# Substitutions in a minibinder against an Acinetobacter purine NTP pyrophosphatase

The target is a non-canonical purine NTP pyrophosphatase from Acinetobacter.

Target sequence: MKIIVTTGNPHKLRELDYYMRGTGVTFESRKTKIEELQTFDENELLKDKLEKAFARFKEPVLVEHASLYLEIMNGFPGGLTEVFWETLQADKFCDLFKNTKILAKTSIGFCDGKKIYSFEGVSEGTVSVEPRGDRDFQWDCVFIPTGYDKTYAELGDEKLEISMRKNAFDEFRSFIIGSL

Starting binder: MPAAALSRRRRSELRQILRQLASYPPDSPGFKAAFKRFIEFLEEEKDYLKNQDGEDYEYLKEALRRLRRWRRR

Predicted starting complex, target first:
Amino acid sequence: MKIIVTTGNPHKLRELDYYMRGTGVTFESRKTKIEELQTFDENELLKDKLEKAFARFKEPVLVEHASLYLEIMNGFPGGLTEVFWETLQADKFCDLFKNTKILAKTSIGFCDGKKIYSFEGVSEGTVSVEPRGDRDFQWDCVFIPTGYDKTYAELGDEKLEISMRKNAFDEFRSFIIGSL
Amino acid sequence: MPAAALSRRRRSELRQILRQLASYPPDSPGFKAAFKRFIEFLEEEKDYLKNQDGEDYEYLKEALRRLRRWRRR
Repeated sequence: MKIIVTTGNPHKLRELDYYMRGTGVTFESRKTKIEELQTFDENELLKDKLEKAFARFKEPVLVEHASLYLEIMNGFPGGLTEVFWETLQADKFCDLFKNTKILAKTSIGFCDGKKIYSFEGVSEGTVSVEPRGDRDFQWDCVFIPTGYDKTYAELGDEKLEISMRKNAFDEFRSFIIGSL
Repeated sequence: MPAAALSRRRRSELRQILRQLASYPPDSPGFKAAFKRFIEFLEEEKDYLKNQDGEDYEYLKEALRRLRRWRRR
């Protein structure tokens, strides 16, 4: 089954192929900028993004959104993660929130052409005292998963087996296999 | 536009508040002023949502409670 994805990010595409290996799913990247709603309600963000993507391509399509939830803020920024991260950047994010509990979530929206589905995975962790590792992928350089003393960026390929993205795609994988 | 979605103007204001927070040491007068403005921004959004989106209203109400306690320690 061919599924359209809107990201052109090679890092994201490599992980997608890895997670769905052996399922008969193939991803076709159609790099498209879809403006994300900046909203307190992440479910509205995901639904809006999925509807826009399907309206554009009219083919099976998958979208995803990754978000951060700070315990000290009752889960803020959530759906406003993009505004927070792009404005603060790694160094100031750590300065403000170091050593606080944080949850990272990947949400997946899938439209098969008839129905929409959503899946999610979470990873609990702590904000690093300072950014560590490669800074090329989102907040990986500031997120230390529970049970580890390294950031996602420092973990490298080990992240692939423990991340919120893996957990979300495990649900999607089970859904696809159960639908065959 | 859903009620919980920020307009372009409000997104710009949030970005400016966050830049101010990033510009100052946490114990400085500048940081305290920026943090107060951040609390006010959230209060304004909470009040806007009060009769439009009960879940997002309660979400912001609790976020404000926790943020106020966090900075008083």

Nothing here has been measured: every structure and every effect on binding is a model's prediction.

## L6I

Against the incumbent, which for now is the starting binder, the L6I mutant loses on predicted affinity. Position 6 lies in the binder's opening loop, and isoleucine keeps leucine's size while moving the branch next to the backbone. The model cannot place either binder reliably on the target, so no contact accounts for the loss.

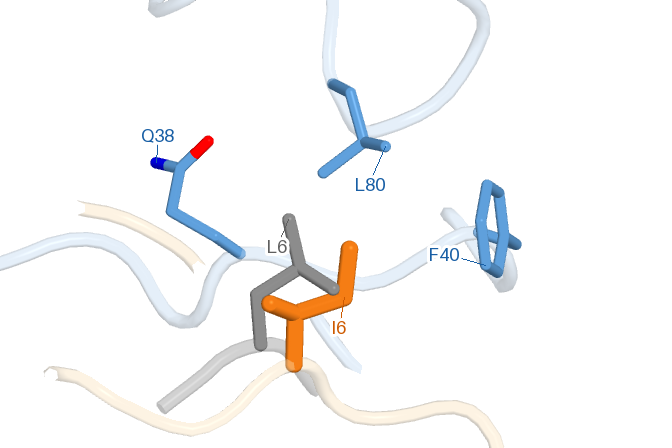
L6I near target Q38, F40 and L80, with the old side chain gray, the new one orange and target residues blue. Each close-up shows one of several predicted models, with close polar atoms joined by dashes; the text counts only contacts that most of the models share.

## L14F

For L14F, predicted binding holds about steady. The starting binder has no dependable placement, whereas the mutant rests F14, in its first helix, against target F76, L80 and V83. An aromatic ring is a reasonable partner for these nonpolar side chains, but plausible contacts bring no clear gain here. The incumbent stays.

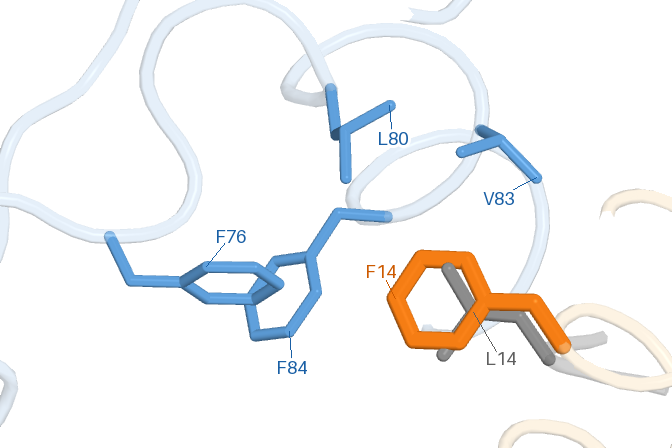
L14F with target F76, L80, V83 and F84.

## L49I

If L49I were made, binding would probably be compromised. This substitution falls in the binder's second helix, where a β-branched residue is generally less comfortable than leucine. That could contribute, but the docking is uncertain before and after, and L49 is retained.

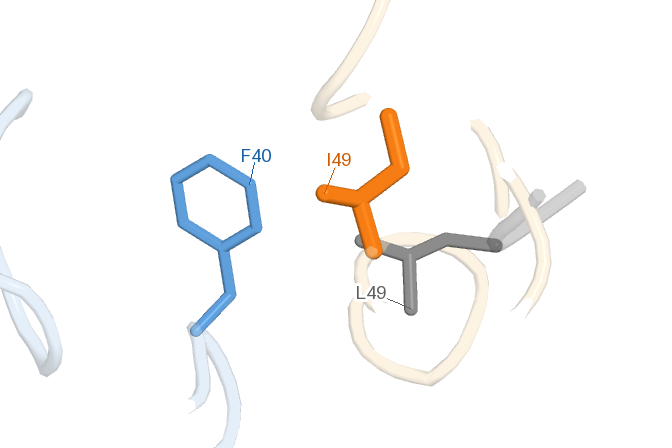
L49I near target F40, with the old binder laid onto the new pose.

## L6V

By the model's reckoning, L6V is a weaker binder than the incumbent. Valine shortens the loop side chain, and the complex remains poorly defined. Both β-branched replacements at position 6 have now lost, which suggests a preference for leucine's shape without revealing the contact behind it.

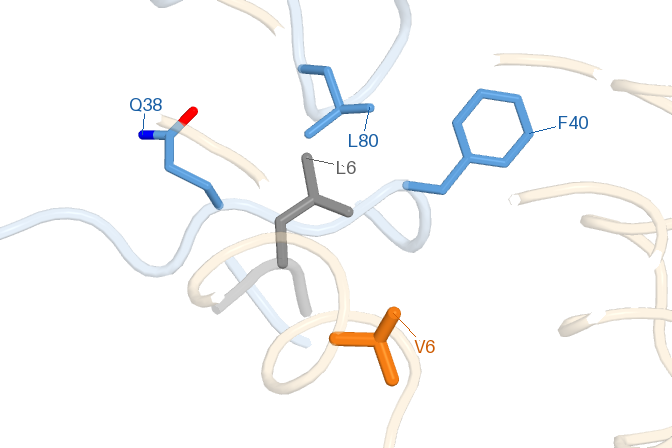
L6V near target Q38, F40 and L80.

## D53N and D56I

The predicted change for D53N with D56I is a decrease in binding. The pair removes negative charge from the binder's loop at 53 and its third helix at 56. Neither design has a trustworthy position on the target, and the effects of the two substitutions cannot be separated. Both aspartates stay.

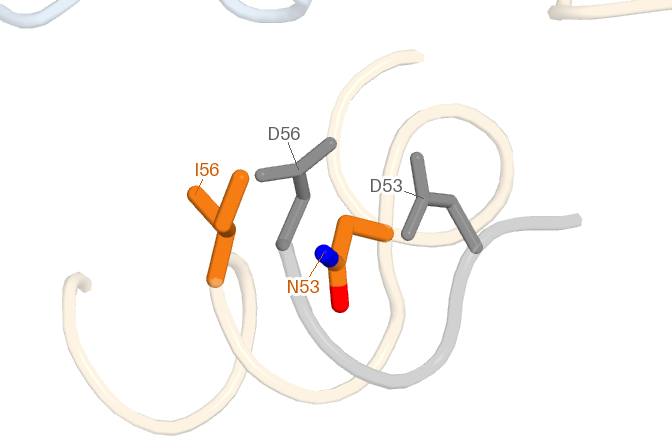
D53N and D56I, with the old binder laid onto the new pose and no target residue close enough to draw.

## L42E and D56N

Set against the incumbent, the mutant with L42E and D56N falls behind on predicted affinity. It puts a charge in place of a hydrophobic residue in the second helix and neutralizes an acid in the third. Losing leucine could disturb the binder's own packing, but with no settled complex, that is only a guess.

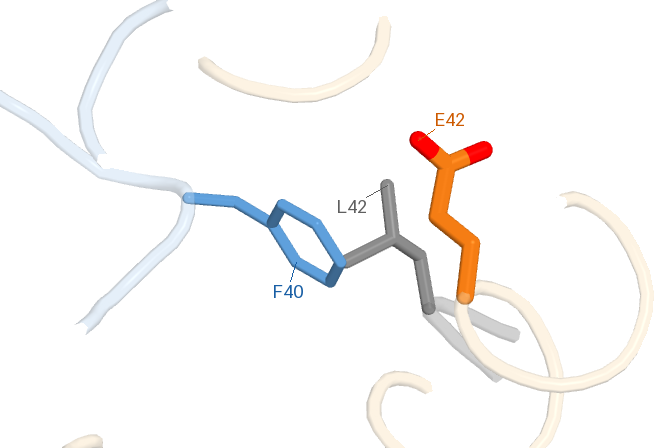
L42E near target F40, with the old binder laid onto the new pose.

## Y59I

For Y59I, computed binding is lower. The binder's third helix gives up an aromatic ring and a hydroxyl for a smaller, purely aliphatic side chain. Either feature might matter, though neither design docks clearly enough to say. The incumbent keeps Y59.

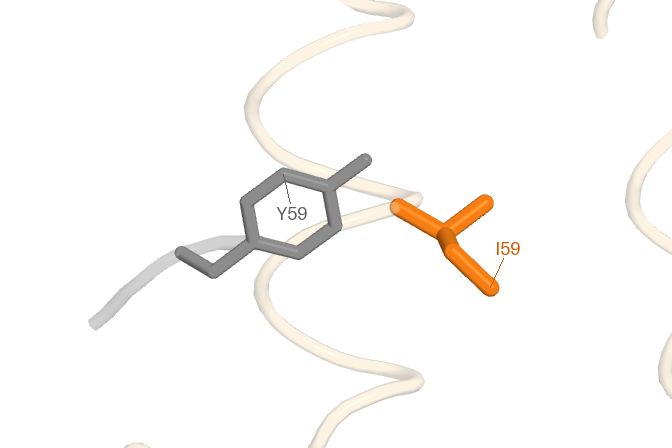
Y59I, with the old binder laid onto the new pose and no target residue close enough to draw.

## L14V and L49M

Making L14V and L49M together would probably weaken binding. Valine reduces the bulk at 14 in the first helix, while methionine puts a flexible, unbranched chain at 49 in the second. Unlike L14F, this mutant finds no reliable placement, and the loss cannot be assigned to either position.

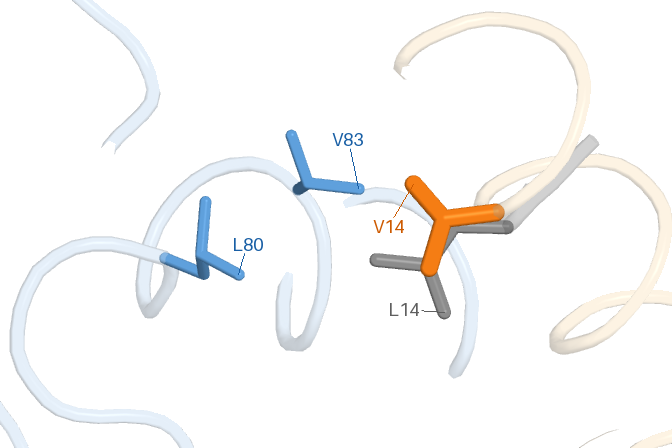
L14V near target L80 and V83.

## A22F and E62Q

The model rates the mutant carrying A22F and E62Q below the incumbent. It adds a large hydrophobic ring to the binder's first helix and removes a charge from the third. The binding mode stays unresolved, so contacts offer no explanation, and neither substitution is kept.

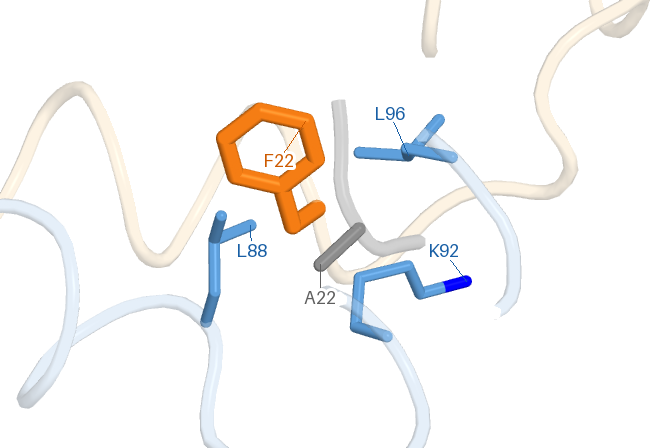
A22F near target L88, K92 and L96.

## L21I

For L21I, the prediction is an increase in binding. The binder now takes a definite position, with I21 in its first helix just grazing L88, K92 and L96 in a helical region of the target. Isoleucine suits the leucines and the aliphatic stretch of the lysine.

Such light contact hardly explains the gain, however. The shifted branch may instead change how the binder's helix sits. L21I becomes the incumbent.

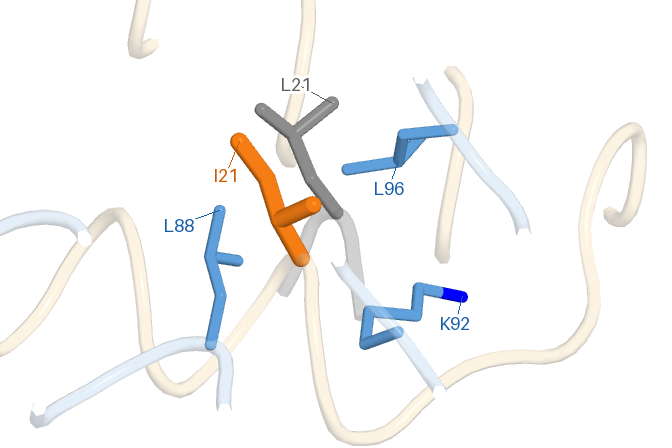
L21I with target L88, K92 and L96.

## R66I

Against the new incumbent, R66I loses heavily on predicted affinity. R66, in the binder's third helix, hydrogen-bonds to the backbone of target E71 and lies along I72 and N74 in the same loop. Isoleucine has neither arginine's reach nor a side-chain donor, and the mutant no longer docks reliably. The likely lesson is that this loop needs a long, polar partner.

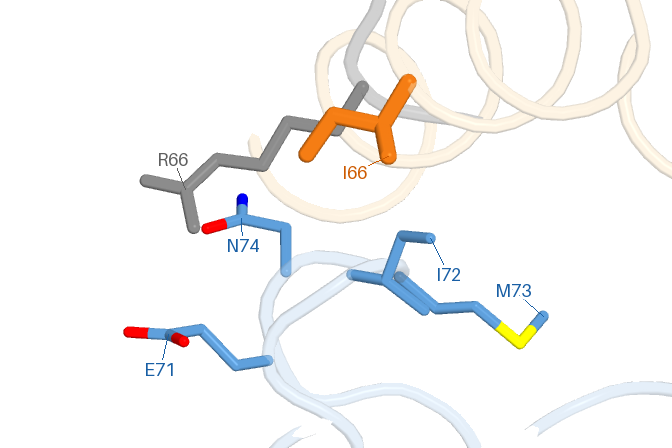
R66I with target E71, I72, M73 and N74.

## P2W and D56I

For P2W with D56I, predicted binding is much lower. In the incumbent, P2 in the opening loop nestles against target L37 and E44, while D56 sits close to the like charge of target D41. The mutant loses its defined placement.

Removing that repulsion looks helpful on paper, but any benefit is outweighed. Tryptophan may be too bulky for proline's place, or isoleucine may be unsuitable at 56. Every mutant lacking D56 has lost, though always with a second substitution present.

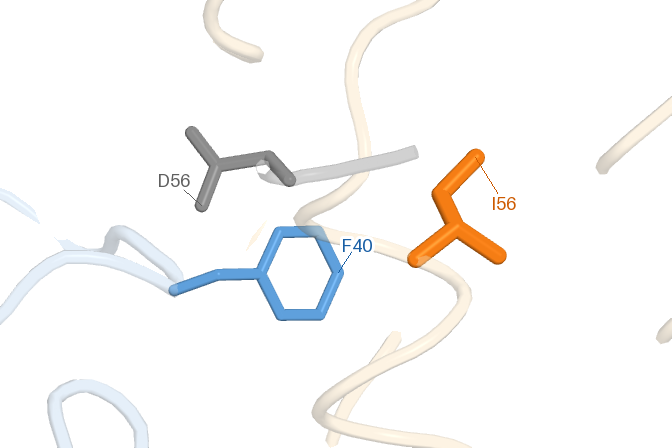
D56I near target F40, with the mutant laid onto the earlier design's pose.

## R19I and L60G

If R19I and L60G were made, binding would probably be severely compromised. Binder R19, in the first helix, only brushes target T87, whereas L60, in the third, presses against target F40. After the substitutions, the model cannot settle on a complex.

Glycine removes a hydrophobic contact and also tends to destabilize helices, making L60G the likelier cause, though it is not tested alone. The incumbent is unchanged.

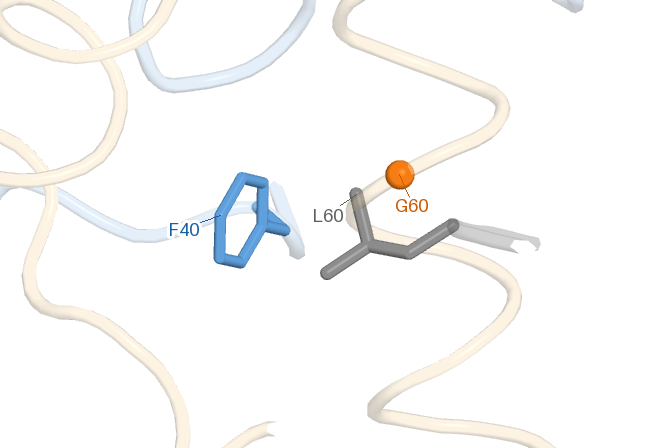
L60G near target F40, with the mutant laid onto the earlier design's pose.

## R11Q and L14F

By the model's reckoning, R11Q with L14F makes a stronger binder than the incumbent. Both lie in the first helix. R11 forms a salt bridge with target E35 and touches Q38; glutamine keeps only the Q38 contact. L14 reaches just target V83, while phenylalanine also covers F76 and L80. Elsewhere, binder A22 meets target L88, and binder R66 gains a hydrogen bond to target N74.

Broader nonpolar coverage plausibly outweighs the lost salt bridge. Yet L14F alone only tied in the starting background, so the gain may depend on Q11 or I21. Both substitutions join L21I in the incumbent.

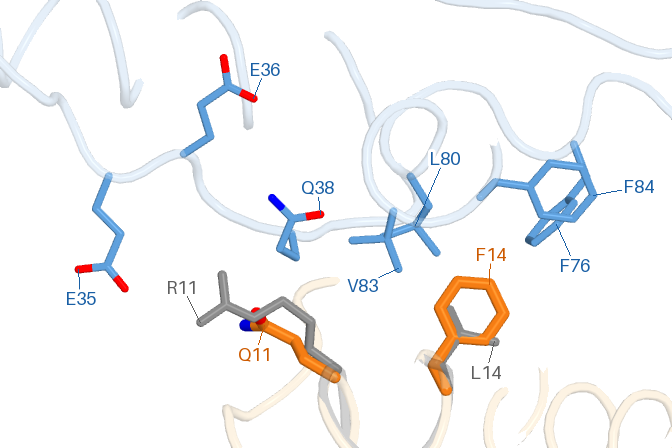
R11Q and L14F with target E35, Q38, F76, L80, V83 and F84.

## F14H and Y24V

The expected change for F14H with Y24V is a large drop in binding. Histidine puts a smaller, polar ring where binder F14 meets target F76, L80 and V83. Y24, in the loop after the first helix, hydrogen-bonds through its backbone to target K92. The mutant has no dependable placement.

A polar ring probably suits the greasy patch poorly. Valine retains the backbone group at 24 but could reshape the loop, so either substitution may contribute. Neither is kept.

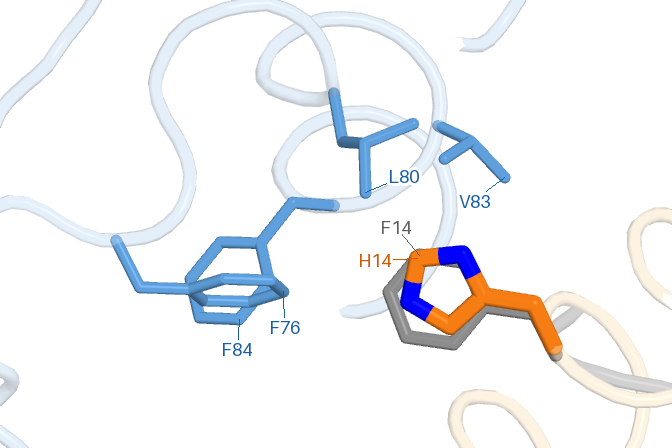
F14H with target F76, L80, V83 and F84.

## R66K

Compared with the incumbent, R66K loses on predicted affinity. Lysine still lies along target I72 and N74, but the hydrogen bonds to the E71 backbone and to N74 disappear. A new contact between binder M1 and target L37 does not compensate.

Lysine preserves the charge and much of the length, which may be why the complex stays defined here and does not with isoleucine. Arginine's guanidinium group appears to supply hydrogen bonding that charge alone cannot replace, and R66 stays.

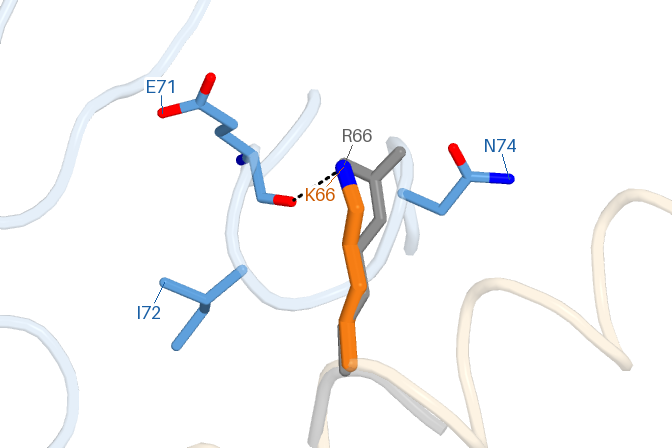
R66K with target E71, I72 and N74.

## R15K and A22H

For R15K with A22H, predicted binding is much higher. In the first helix, K15 touches target V83 just as arginine does. A22 simply rests against target L88, whereas histidine hydrogen-bonds to the L88 backbone and contacts Q89.

The surroundings shift too. Binder I21 settles against target K92, and binder M1 and L6 gain contacts with target L37 and Q38, respectively. Binder A4 loses its backbone hydrogen bond with target F40, A5 leaves target L37, and L6 leaves target F40.

Histidine offers polar bonding that neither alanine nor the phenylalanine tried earlier can provide through a side chain. It is an attractive explanation, but K15 and the rearrangement may share the credit. Both substitutions are carried forward.

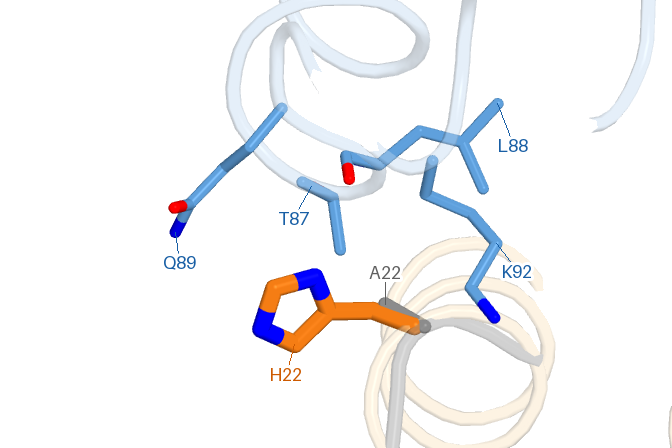
A22H with target T87, L88, Q89 and K92.

## The resulting binder

The best design overall carries R11Q, L14F, R15K, L21I and A22H, all in the first helix. It is predicted to bind far better than the starting binder, with a well-defined interface.

Final sequence: MPAAALSRRRQSEFKQILRQIHSYPPDSPGFKAAFKRFIEFLEEEKDYLKNQDGEDYEYLKEALRRLRRWRRR

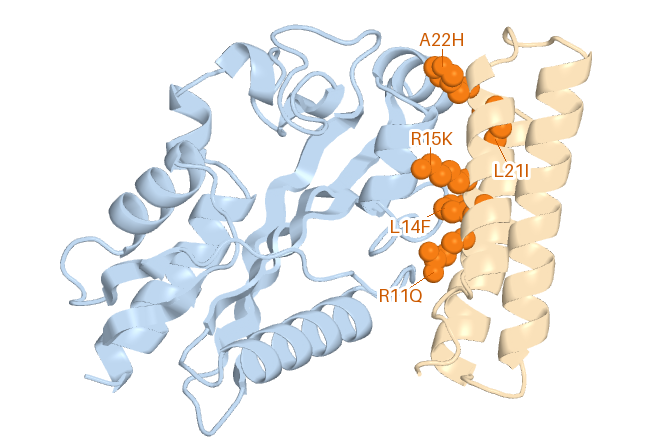
The final complex, with the target pale blue, the binder pale orange and side chains that differ from the start as orange spheres.

## What this target wants

The predictions favor hydrophobic coverage of target F76, L80, V83, F84 and L88, supplied by binder F14, L18, I21, F38 and L42. Around that surface they favor polar partners: binder H22 for the target L88 backbone, the binder Y24 backbone for target K92, and binder R8 for target E35.

Along the target loop from E71 to F76, arginine at binder position 66 has the clearest support from single substitutions. Binder Y59 adds both ring contacts and hydrogen bonds there, while L67 and W70 provide hydrophobic bulk. Target F40 draws nonpolar contact from binder L49, Y59 and L60, and the binder's L6 pairs backbone to backbone with target Q38.

The predictions argue against β-branched residues at binder positions 6 and 49, isoleucine at 59, and isoleucine or lysine at 66. More tentatively, since these come from paired substitutions, they disfavor a polar ring at 14, glycine at 60, an acid at 42 and tryptophan at 2. Binder D53 and D56 remain near the like charge of target D41, yet no mutant that removes either is predicted to bind better.